Student: What is the target, and where does the binder sit?

Tutor: It is the tRNA splicing endonuclease of Metallosphaera yellowstonensis. The binder, a nanobody, is modelled against a mostly helical surface bordered by a loop and strand.

Student: The target sequence is: MIETDLSHYLINLTSVKEGHYDDIVSKIIDGRIDEITDRLTELATNEENGWNKLVVYLDLRMRGKRLANSNIPNVVSVVDRSDKPTTFVMIASETRPINLVRLIKLLDLSKSLGVNVVLAIVDKYGDVTYYSLEEINLLK

The starting nanobody is: EVQLVESGGGQVETGGSLRLSCQASGSIRFFFLQAWFRQRPGKEREFVATILSILNDITYGSSVKGRFTISRDNAKSTVYLQMNSLKPEDTAVYYCYAFGKKVSSWGQGTQVTVSS

Modelled complex:
Amino acid sequence: MIETDLSHYLINLTSVKEGHYDDIVSKIIDGRIDEITDRLTELATNEENGWNKLVVYLDLRMRGKRLANSNIPNVVSVVDRSDKPTTFVMIASETRPINLVRLIKLLDLSKSLGVNVVLAIVDKYGDVTYYSLEEINLLK
Amino acid sequence: EVQLVESGGGQVETGGSLRLSCQASGSIRFFFLQAWFRQRPGKEREFVATILSILNDITYGSSVKGRFTISRDNAKSTVYLQMNSLKPEDTAVYYCYAFGKKVSSWGQGTQVTVSS
Repeated sequence: MIETDLSHYLINLTSVKEGHYDDIVSKIIDGRIDEITDRLTELATNEENGWNKLVVYLDLRMRGKRLANSNIPNVVSVVDRSDKPTTFVMIASETRPINLVRLIKLLDLSKSLGVNVVLAIVDKYGDVTYYSLEEINLLK
Repeated sequence: EVQLVESGGGQVETGGSLRLSCQASGSIRFFFLQAWFRQRPGKEREFVATILSILNDITYGSSVKGRFTISRDNAKSTVYLQMNSLKPEDTAVYYCYAFGKKVSSWGQGTQVTVSS
């Protein structure tokens, strides 16, 4: 219960900062691109803050997933109908190294919350490859 | 830098057909999103059609659905708009738009005139 409350709190804290991704994605899906072309220009030129997250957000929405943003950089949450997180999607670019410290911290958090971790790799064309990640204990 | 060049505009009678092309300059490029817009005389620019790389999802504006078809040929770096059953209210300058990593570009436009 405390873990569930913390998970919900984290998601709510980030939704204000990243609500515009949901708006942008909705407008793309609805064909209202003329309303957001300046925002798309900004995202196209800003790899660190924009492009990869937009691509993954749209890809997951088009696949029918319910999404929430998180206060964790480059992470998007898949949520169930009650807005409880089920999966943390860590977003990375094909052209940049993955920060292992951040990945390990995300895996630790996901264990305490009982959620899955997925790594999403975005190439320069916007194709996304998803990898399921989990810590395993190898016994002799 | 990507430049987009529209072609295929011109004058046609009501009920006729035209095929617009929008070719990207330079090397062949795969784009995440490509779209057609139009601007009718005295009106604001309006959405015509979109094609996304995701699932090859296609969306049309309500006024053109069933009459217009968007398609693309990645080998030629070209997106097309096949316009059938044209009406005088389709008279406009048609613009293409392409979006992807480090690309957010508009074409210069091509005029389509449909006479009654």

How should I read the results?

Tutor: All structures and effects on binding here come from computational prediction, not from laboratory measurement. Residues are numbered sequentially along each chain, without an antibody scheme. Each candidate is made from the running best and compared with it.

Student: What happens with lysine in place of Ser53, in the binder's CDR2 loop?

Tutor: Predicted binding is essentially unchanged. Serine only grazes target Tyr125, whereas lysine rests against it, hydrogen-bonds to its backbone and forms a salt bridge with target Asp127. Binder Tyr97 loses contact with target Ile33 and Leu40, which may offset the gain. The starting design remains the running best.

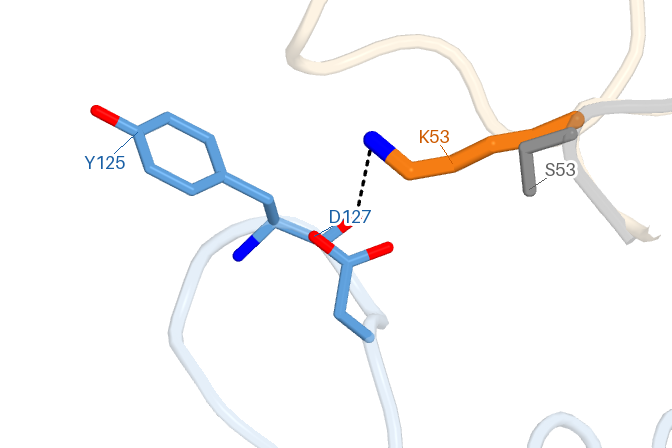
Lysine in place of Ser53 near target Tyr125 and Asp127, with the old side chain gray, the new one orange and target residues blue. Each close-up shows one of several predicted models, with close polar atoms joined by dashes; the text goes by what most predictions agree on, which may be fewer bonds.

Student: And histidine in place of Asp57, also in CDR2?

Tutor: Predicted affinity rises. Both residues touch target Met62, but histidine adds a hydrogen bond to the backbone of target Ile29. Binder Leu55 and Thr59 also reach target Met62 and Gly31, respectively, suggesting a better seated loop. His57 is carried forward.

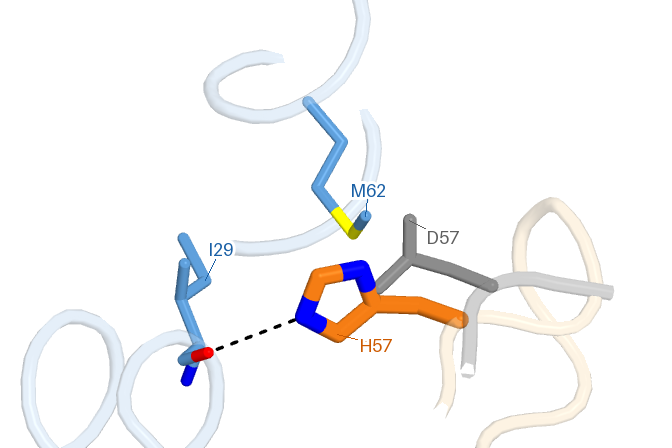
Histidine in place of Asp57, with target Ile29 and Met62.

Student: What about glutamine in place of Lys101, in CDR3?

Tutor: The change is predicted to be harmless, but brings no gain and is not kept. Lysine touches target Glu47 and Trp51, while glutamine retains only Trp51. The positive charge seems dispensable in this design.

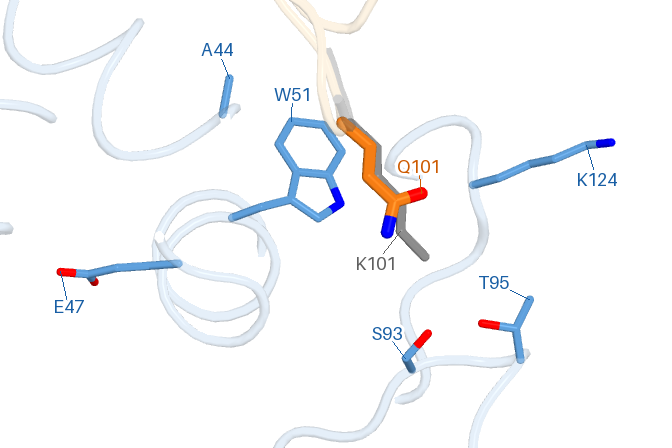
Glutamine in place of Lys101, with target residues including Glu47, Trp51 and Lys124.

Student: How does leucine in place of Phe32, in CDR1, fare?

Tutor: It comes out ahead in the prediction and joins the running best. Phenylalanine lies against target Trp51, Val55 and Leu58. Leucine gives up Val55 but keeps the others, and binder Phe30 gains contact with target Lys124. A smaller hydrophobic side chain may fit this patch more comfortably.

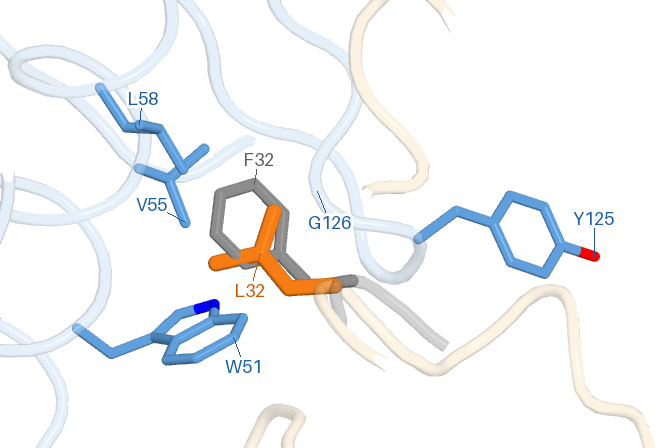
Leucine in place of Phe32, near target Trp51, Val55 and Leu58.

Student: And methionine in place of Ile54, in CDR2?

Tutor: Predicted affinity holds about level, so isoleucine stays. Methionine keeps contact with target Leu58 and Asp59 and trades target Met62 for Val55, apparently an even exchange of hydrophobic surface. A new salt bridge between binder Arg29 and target Asp127 brings no evident net advantage.

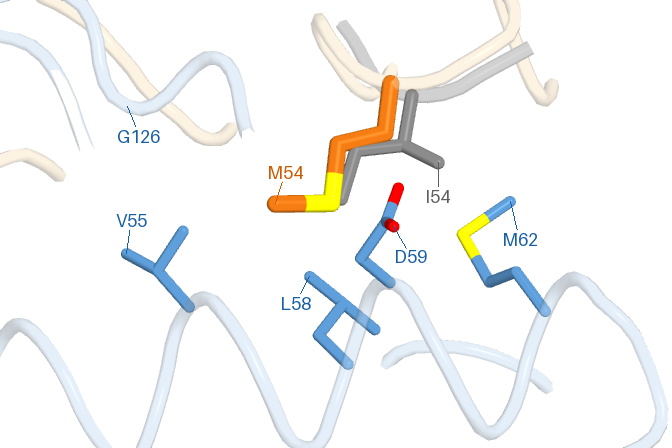
Methionine in place of Ile54, near target Val55, Leu58, Asp59 and Met62.

Student: What does lysine in place of Ser104 do in CDR3?

Tutor: Predicted binding is reduced, and serine stays. Serine sits against target Thr41 and hydrogen-bonds to it, while lysine finds no lasting partner. The backbone hydrogen bond between binder Lys102 and target Ala44 also disappears. A short polar side chain probably lets this stretch lie close to the helix.

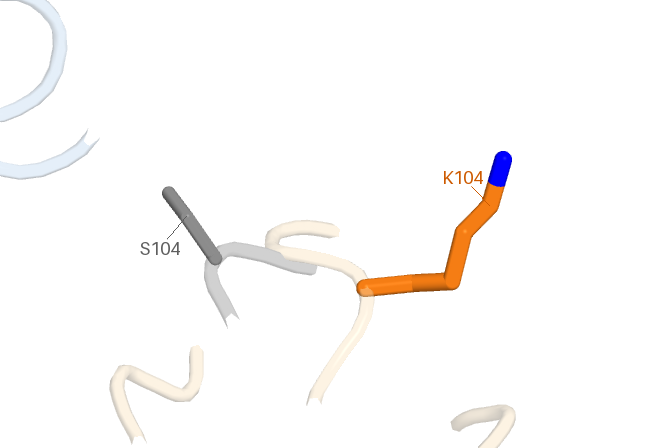
Lysine in place of Ser104, with the old binder laid onto the new pose and no target residue near enough to draw.

Student: What about alanine in place of Leu52, in CDR2?

Tutor: That candidate comes out behind in the prediction and is dropped. Leucine reaches target Ile28, whereas alanine merely brushes target Met62, and binder Leu33 loses target Ile33. A lone methyl group seems too small to fill this hydrophobic space.

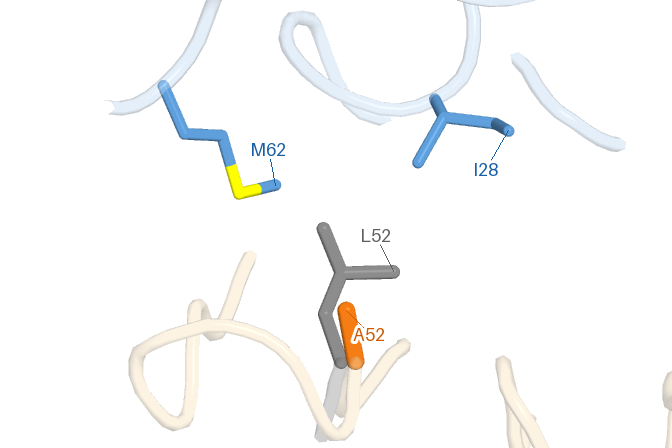
Alanine in place of Leu52, with target Ile28 and Met62.

Student: And lysine in place of Ile54?

Tutor: Predicted binding is about the same, and the change is not kept. Lysine leaves isoleucine's partners, target Leu58, Asp59 and Met62, for target Gly126 and Asp127. It forms a salt bridge with that aspartate and a hydrogen bond to the backbone of target Tyr125. These polar contacts may compensate for the lost packing.

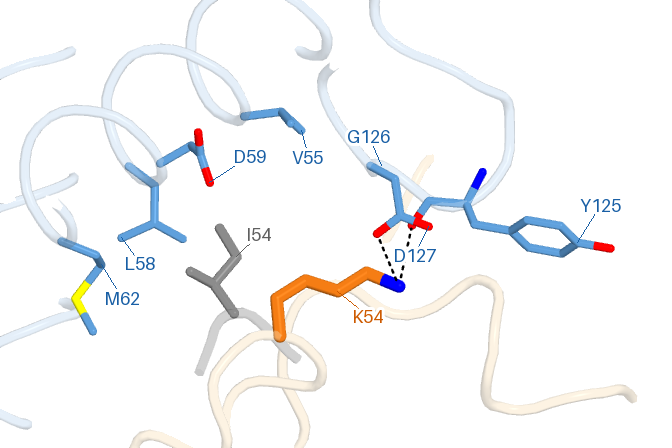
Lysine in place of Ile54, with target residues including Leu58, Met62, Tyr125 and Asp127.

Student: What happens with proline in place of Gly100, in CDR3?

Tutor: Predicted affinity falls sharply, so glycine stays. Glycine only skims target Ala44 and Trp51, and proline skims just the latter. However, binder Lys102 loses its backbone hydrogen bond to target Ala44, and binder Ser104 no longer nestles against target Thr41. Proline's ring restricts the backbone and probably prevents a loop shape that glycine allows.

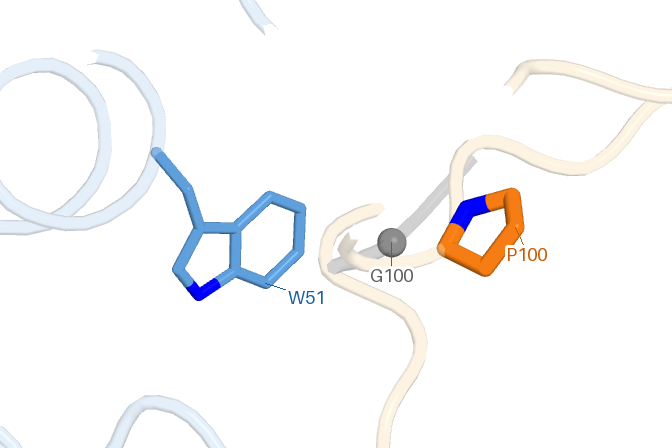
Proline in place of Gly100, beside target Trp51.

Student: And proline in place of Lys101?

Tutor: This is predicted to be harmful and is not kept. Both residues lie against target Trp51, so the contacts do not explain the result. Backbone restriction is one possible cause.

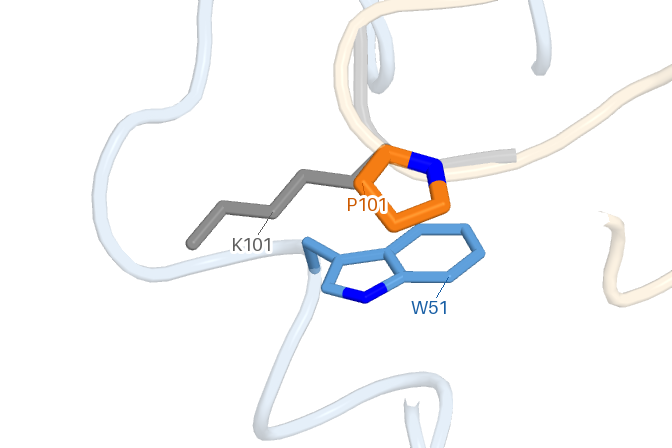
Proline in place of Lys101, beside target Trp51.

Student: How about methionine in place of Lys101?

Tutor: Predicted binding is reduced, and lysine stays. Methionine keeps target Trp51 and adds target Glu48, so lost contact is not the explanation. Given the earlier tolerance of glutamine, this position near acidic target residues may prefer a flexible, polar side chain.

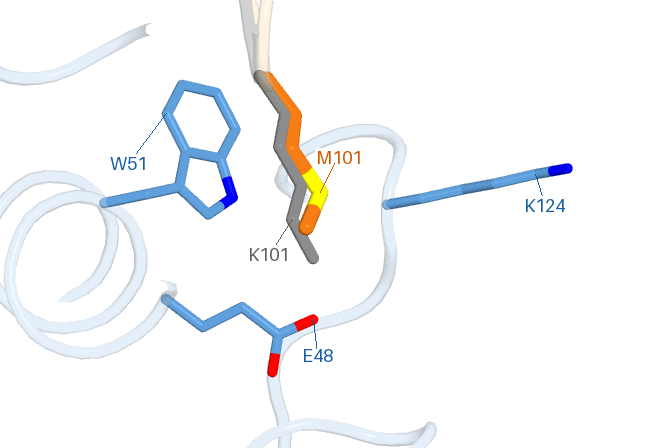
Methionine in place of Lys101, with target Glu48, Trp51 and Lys124.

Student: What does lysine in place of Ser53 do on the present running best?

Tutor: Predicted binding is improved, and Lys53 is carried forward. Serine has no stable partner here, while lysine again bonds to the backbone of target Tyr125 and pairs with the negative charge of target Asp127. The binder now carries His57 and Leu32, and this time no contacts are lost elsewhere. The value of a change apparently depends on its surroundings.

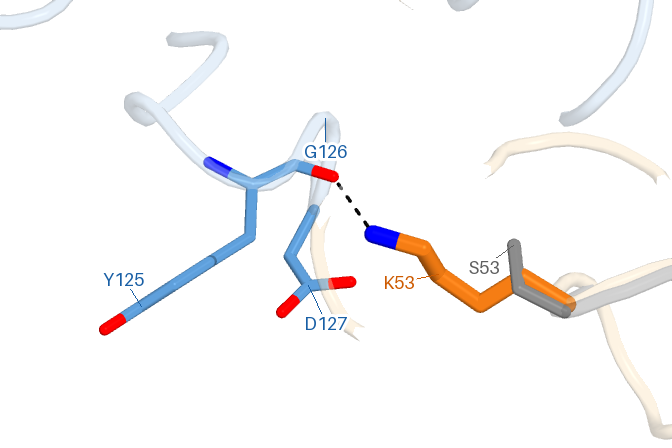
Lysine in place of Ser53, with target Tyr125, Gly126 and Asp127.

Student: And tyrosine in place of Leu33, in CDR1?

Tutor: Predicted affinity falls, so leucine stays. Either side chain touches target Ile28 and Ile33, but with tyrosine, binder His57 loses both its hydrogen bond and its packing with target Ile29. The bulkier ring may displace the neighboring CDR2 loop.

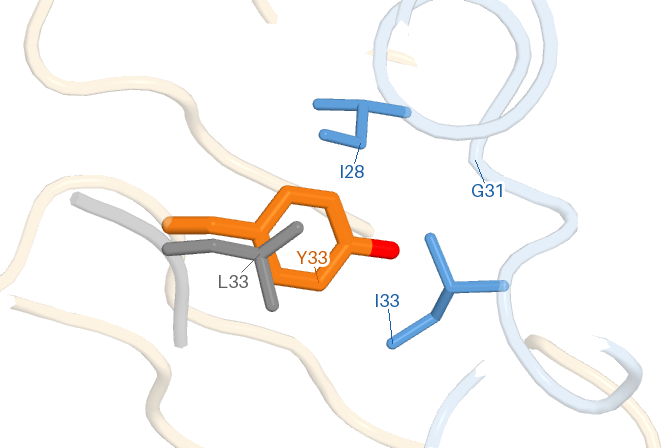
Tyrosine in place of Leu33, with target Ile28, Gly31 and Ile33.

Student: What about arginine in place of Thr59, in CDR2?

Tutor: It comes out about even in the prediction and is not adopted. Both residues hydrogen-bond to the backbone of target Ile29 and touch target Asp30 and Gly31. Arginine forms no salt bridge with that aspartate, so its charge seems to add little.

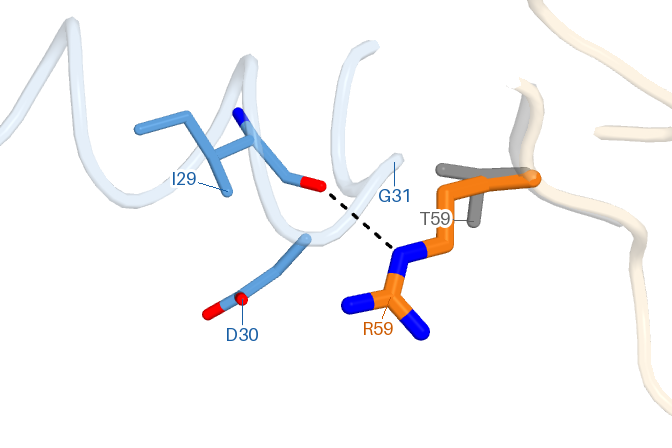
Arginine in place of Thr59, with target Ile29, Asp30 and Gly31.

Student: How do leucine in place of Ile28 and valine in place of Gln34 fare together, in the binder's CDR1?

Tutor: The pair is predicted to be helpful, and both join the running best. Neither position holds a stable target contact before or after. Binder Phe30 even loses target Lys124, and binder Leu33 loses target Ile33, so the contacts leave the gain unexplained. An effect on the nanobody's own shape is possible, and neither change can be credited alone.

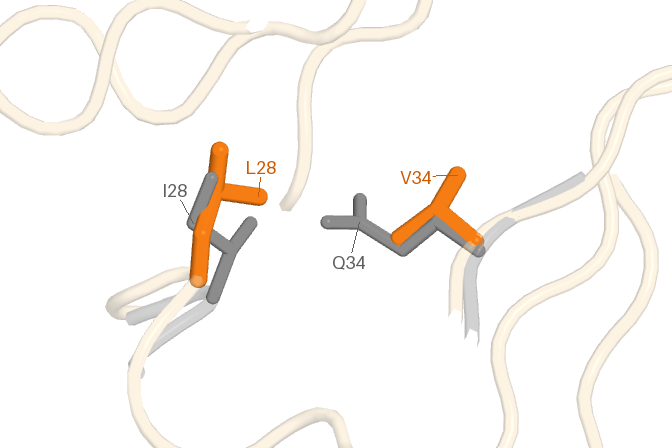
Leucine in place of binder Ile28 and valine in place of Gln34, with no target residue near enough to draw.

Student: And proline in place of Arg29, in CDR1?

Tutor: It comes out behind in the prediction and is discarded. Arginine leans on target Tyr125 and forms a salt bridge with target Asp127, whereas proline hardly reaches Tyr125. Binder Lys53 now rests against that tyrosine but loses the hydrogen bond to its backbone. Lost packing or a stiffer loop could be responsible.

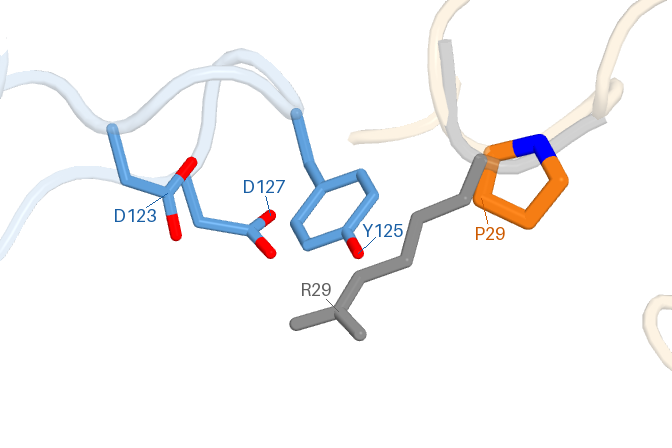
Proline in place of Arg29, with target Asp123, Tyr125 and Asp127.

Student: What happens with isoleucine in place of His57?

Tutor: Predicted binding is greatly reduced, so histidine stays. Isoleucine keeps target Met62 but loses the packing and hydrogen bond with target Ile29, and binder Thr59 loses target Gly31. Aspartate also lacks that bond, which suggests that histidine's ability to donate a hydrogen bond matters here.

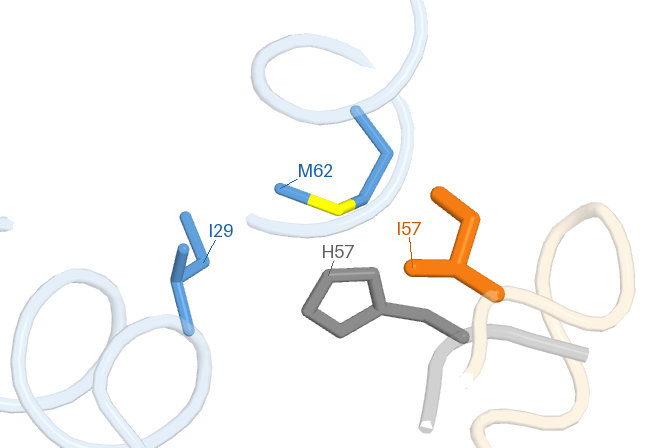
Isoleucine in place of His57, with target Ile29 and Met62.

Student: And leucine in place of Arg29?

Tutor: Predicted binding is practically unchanged, and arginine stays. Leucine loses the salt bridge with target Asp127 but still lies against target Tyr125, while binder Phe30 regains target Lys124. Set beside proline, this suggests that covering the tyrosine or leaving the backbone free matters more than charge.

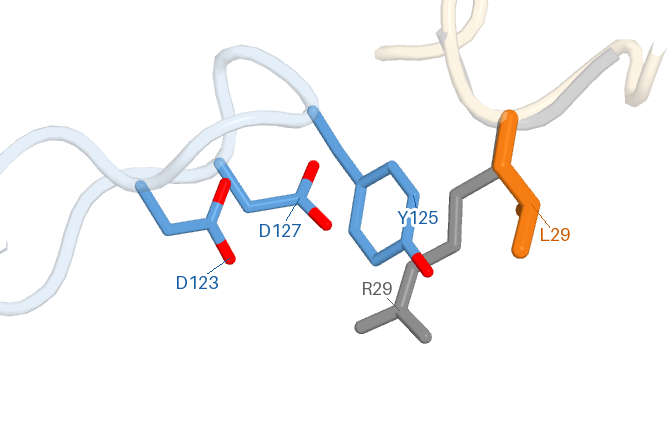
Leucine in place of Arg29, with target Asp123, Tyr125 and Asp127.

Student: Which design is best overall?

Tutor: The one carrying Leu28, Leu32, Val34, Lys53 and His57. It comes out far ahead of the start in the prediction, with a confidently modelled interface.

Its sequence is: EVQLVESGGGQVETGGSLRLSCQASGSLRFFLLVAWFRQRPGKEREFVATILKILNHITYGSSVKGRFTISRDNAKSTVYLQMNSLKPEDTAVYYCYAFGKKVSSWGQGTQVTVSS

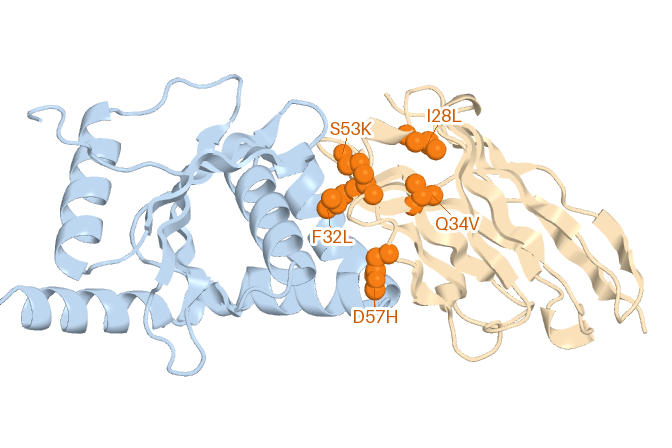
The whole final complex, with the target pale blue, the binder pale orange and side chains that differ from the start as orange spheres.

Student: So what does this target want from a binder?

Tutor: The predictions favor hydrophobic side chains of the proper size against the helices: binder Leu32 on target Trp51 and Leu58, and binder Leu33 and Leu52 on target Ile28. Binder Phe99 covers target Leu40, Ala44, Trp51 and Leu54, and binder Phe30, Phe37 and Phe47 add further packing, though no candidate tests these phenylalanines.

Around that core, they favor well-placed polar groups: binder His57 bonding to the backbone of target Ile29, binder Lys53 reaching target Tyr125 and Asp127, and the small binder Ser104 at target Thr41. Glycine at binder position 100 appears to preserve the backbone bond from Lys102 to target Ala44. Binder position 101 does best with a flexible polar residue, while positions 54 and 59 tolerate the alternatives tried, and position 29 accepts arginine or leucine.

In the binder, the predictions argue against proline at 29, 100 or 101, methionine at 101, alanine at 52, tyrosine at 33, lysine at 104 and isoleucine at 57. The largest predicted losses come with stiffening position 100 and removing the hydrogen-bonding side chain at 57.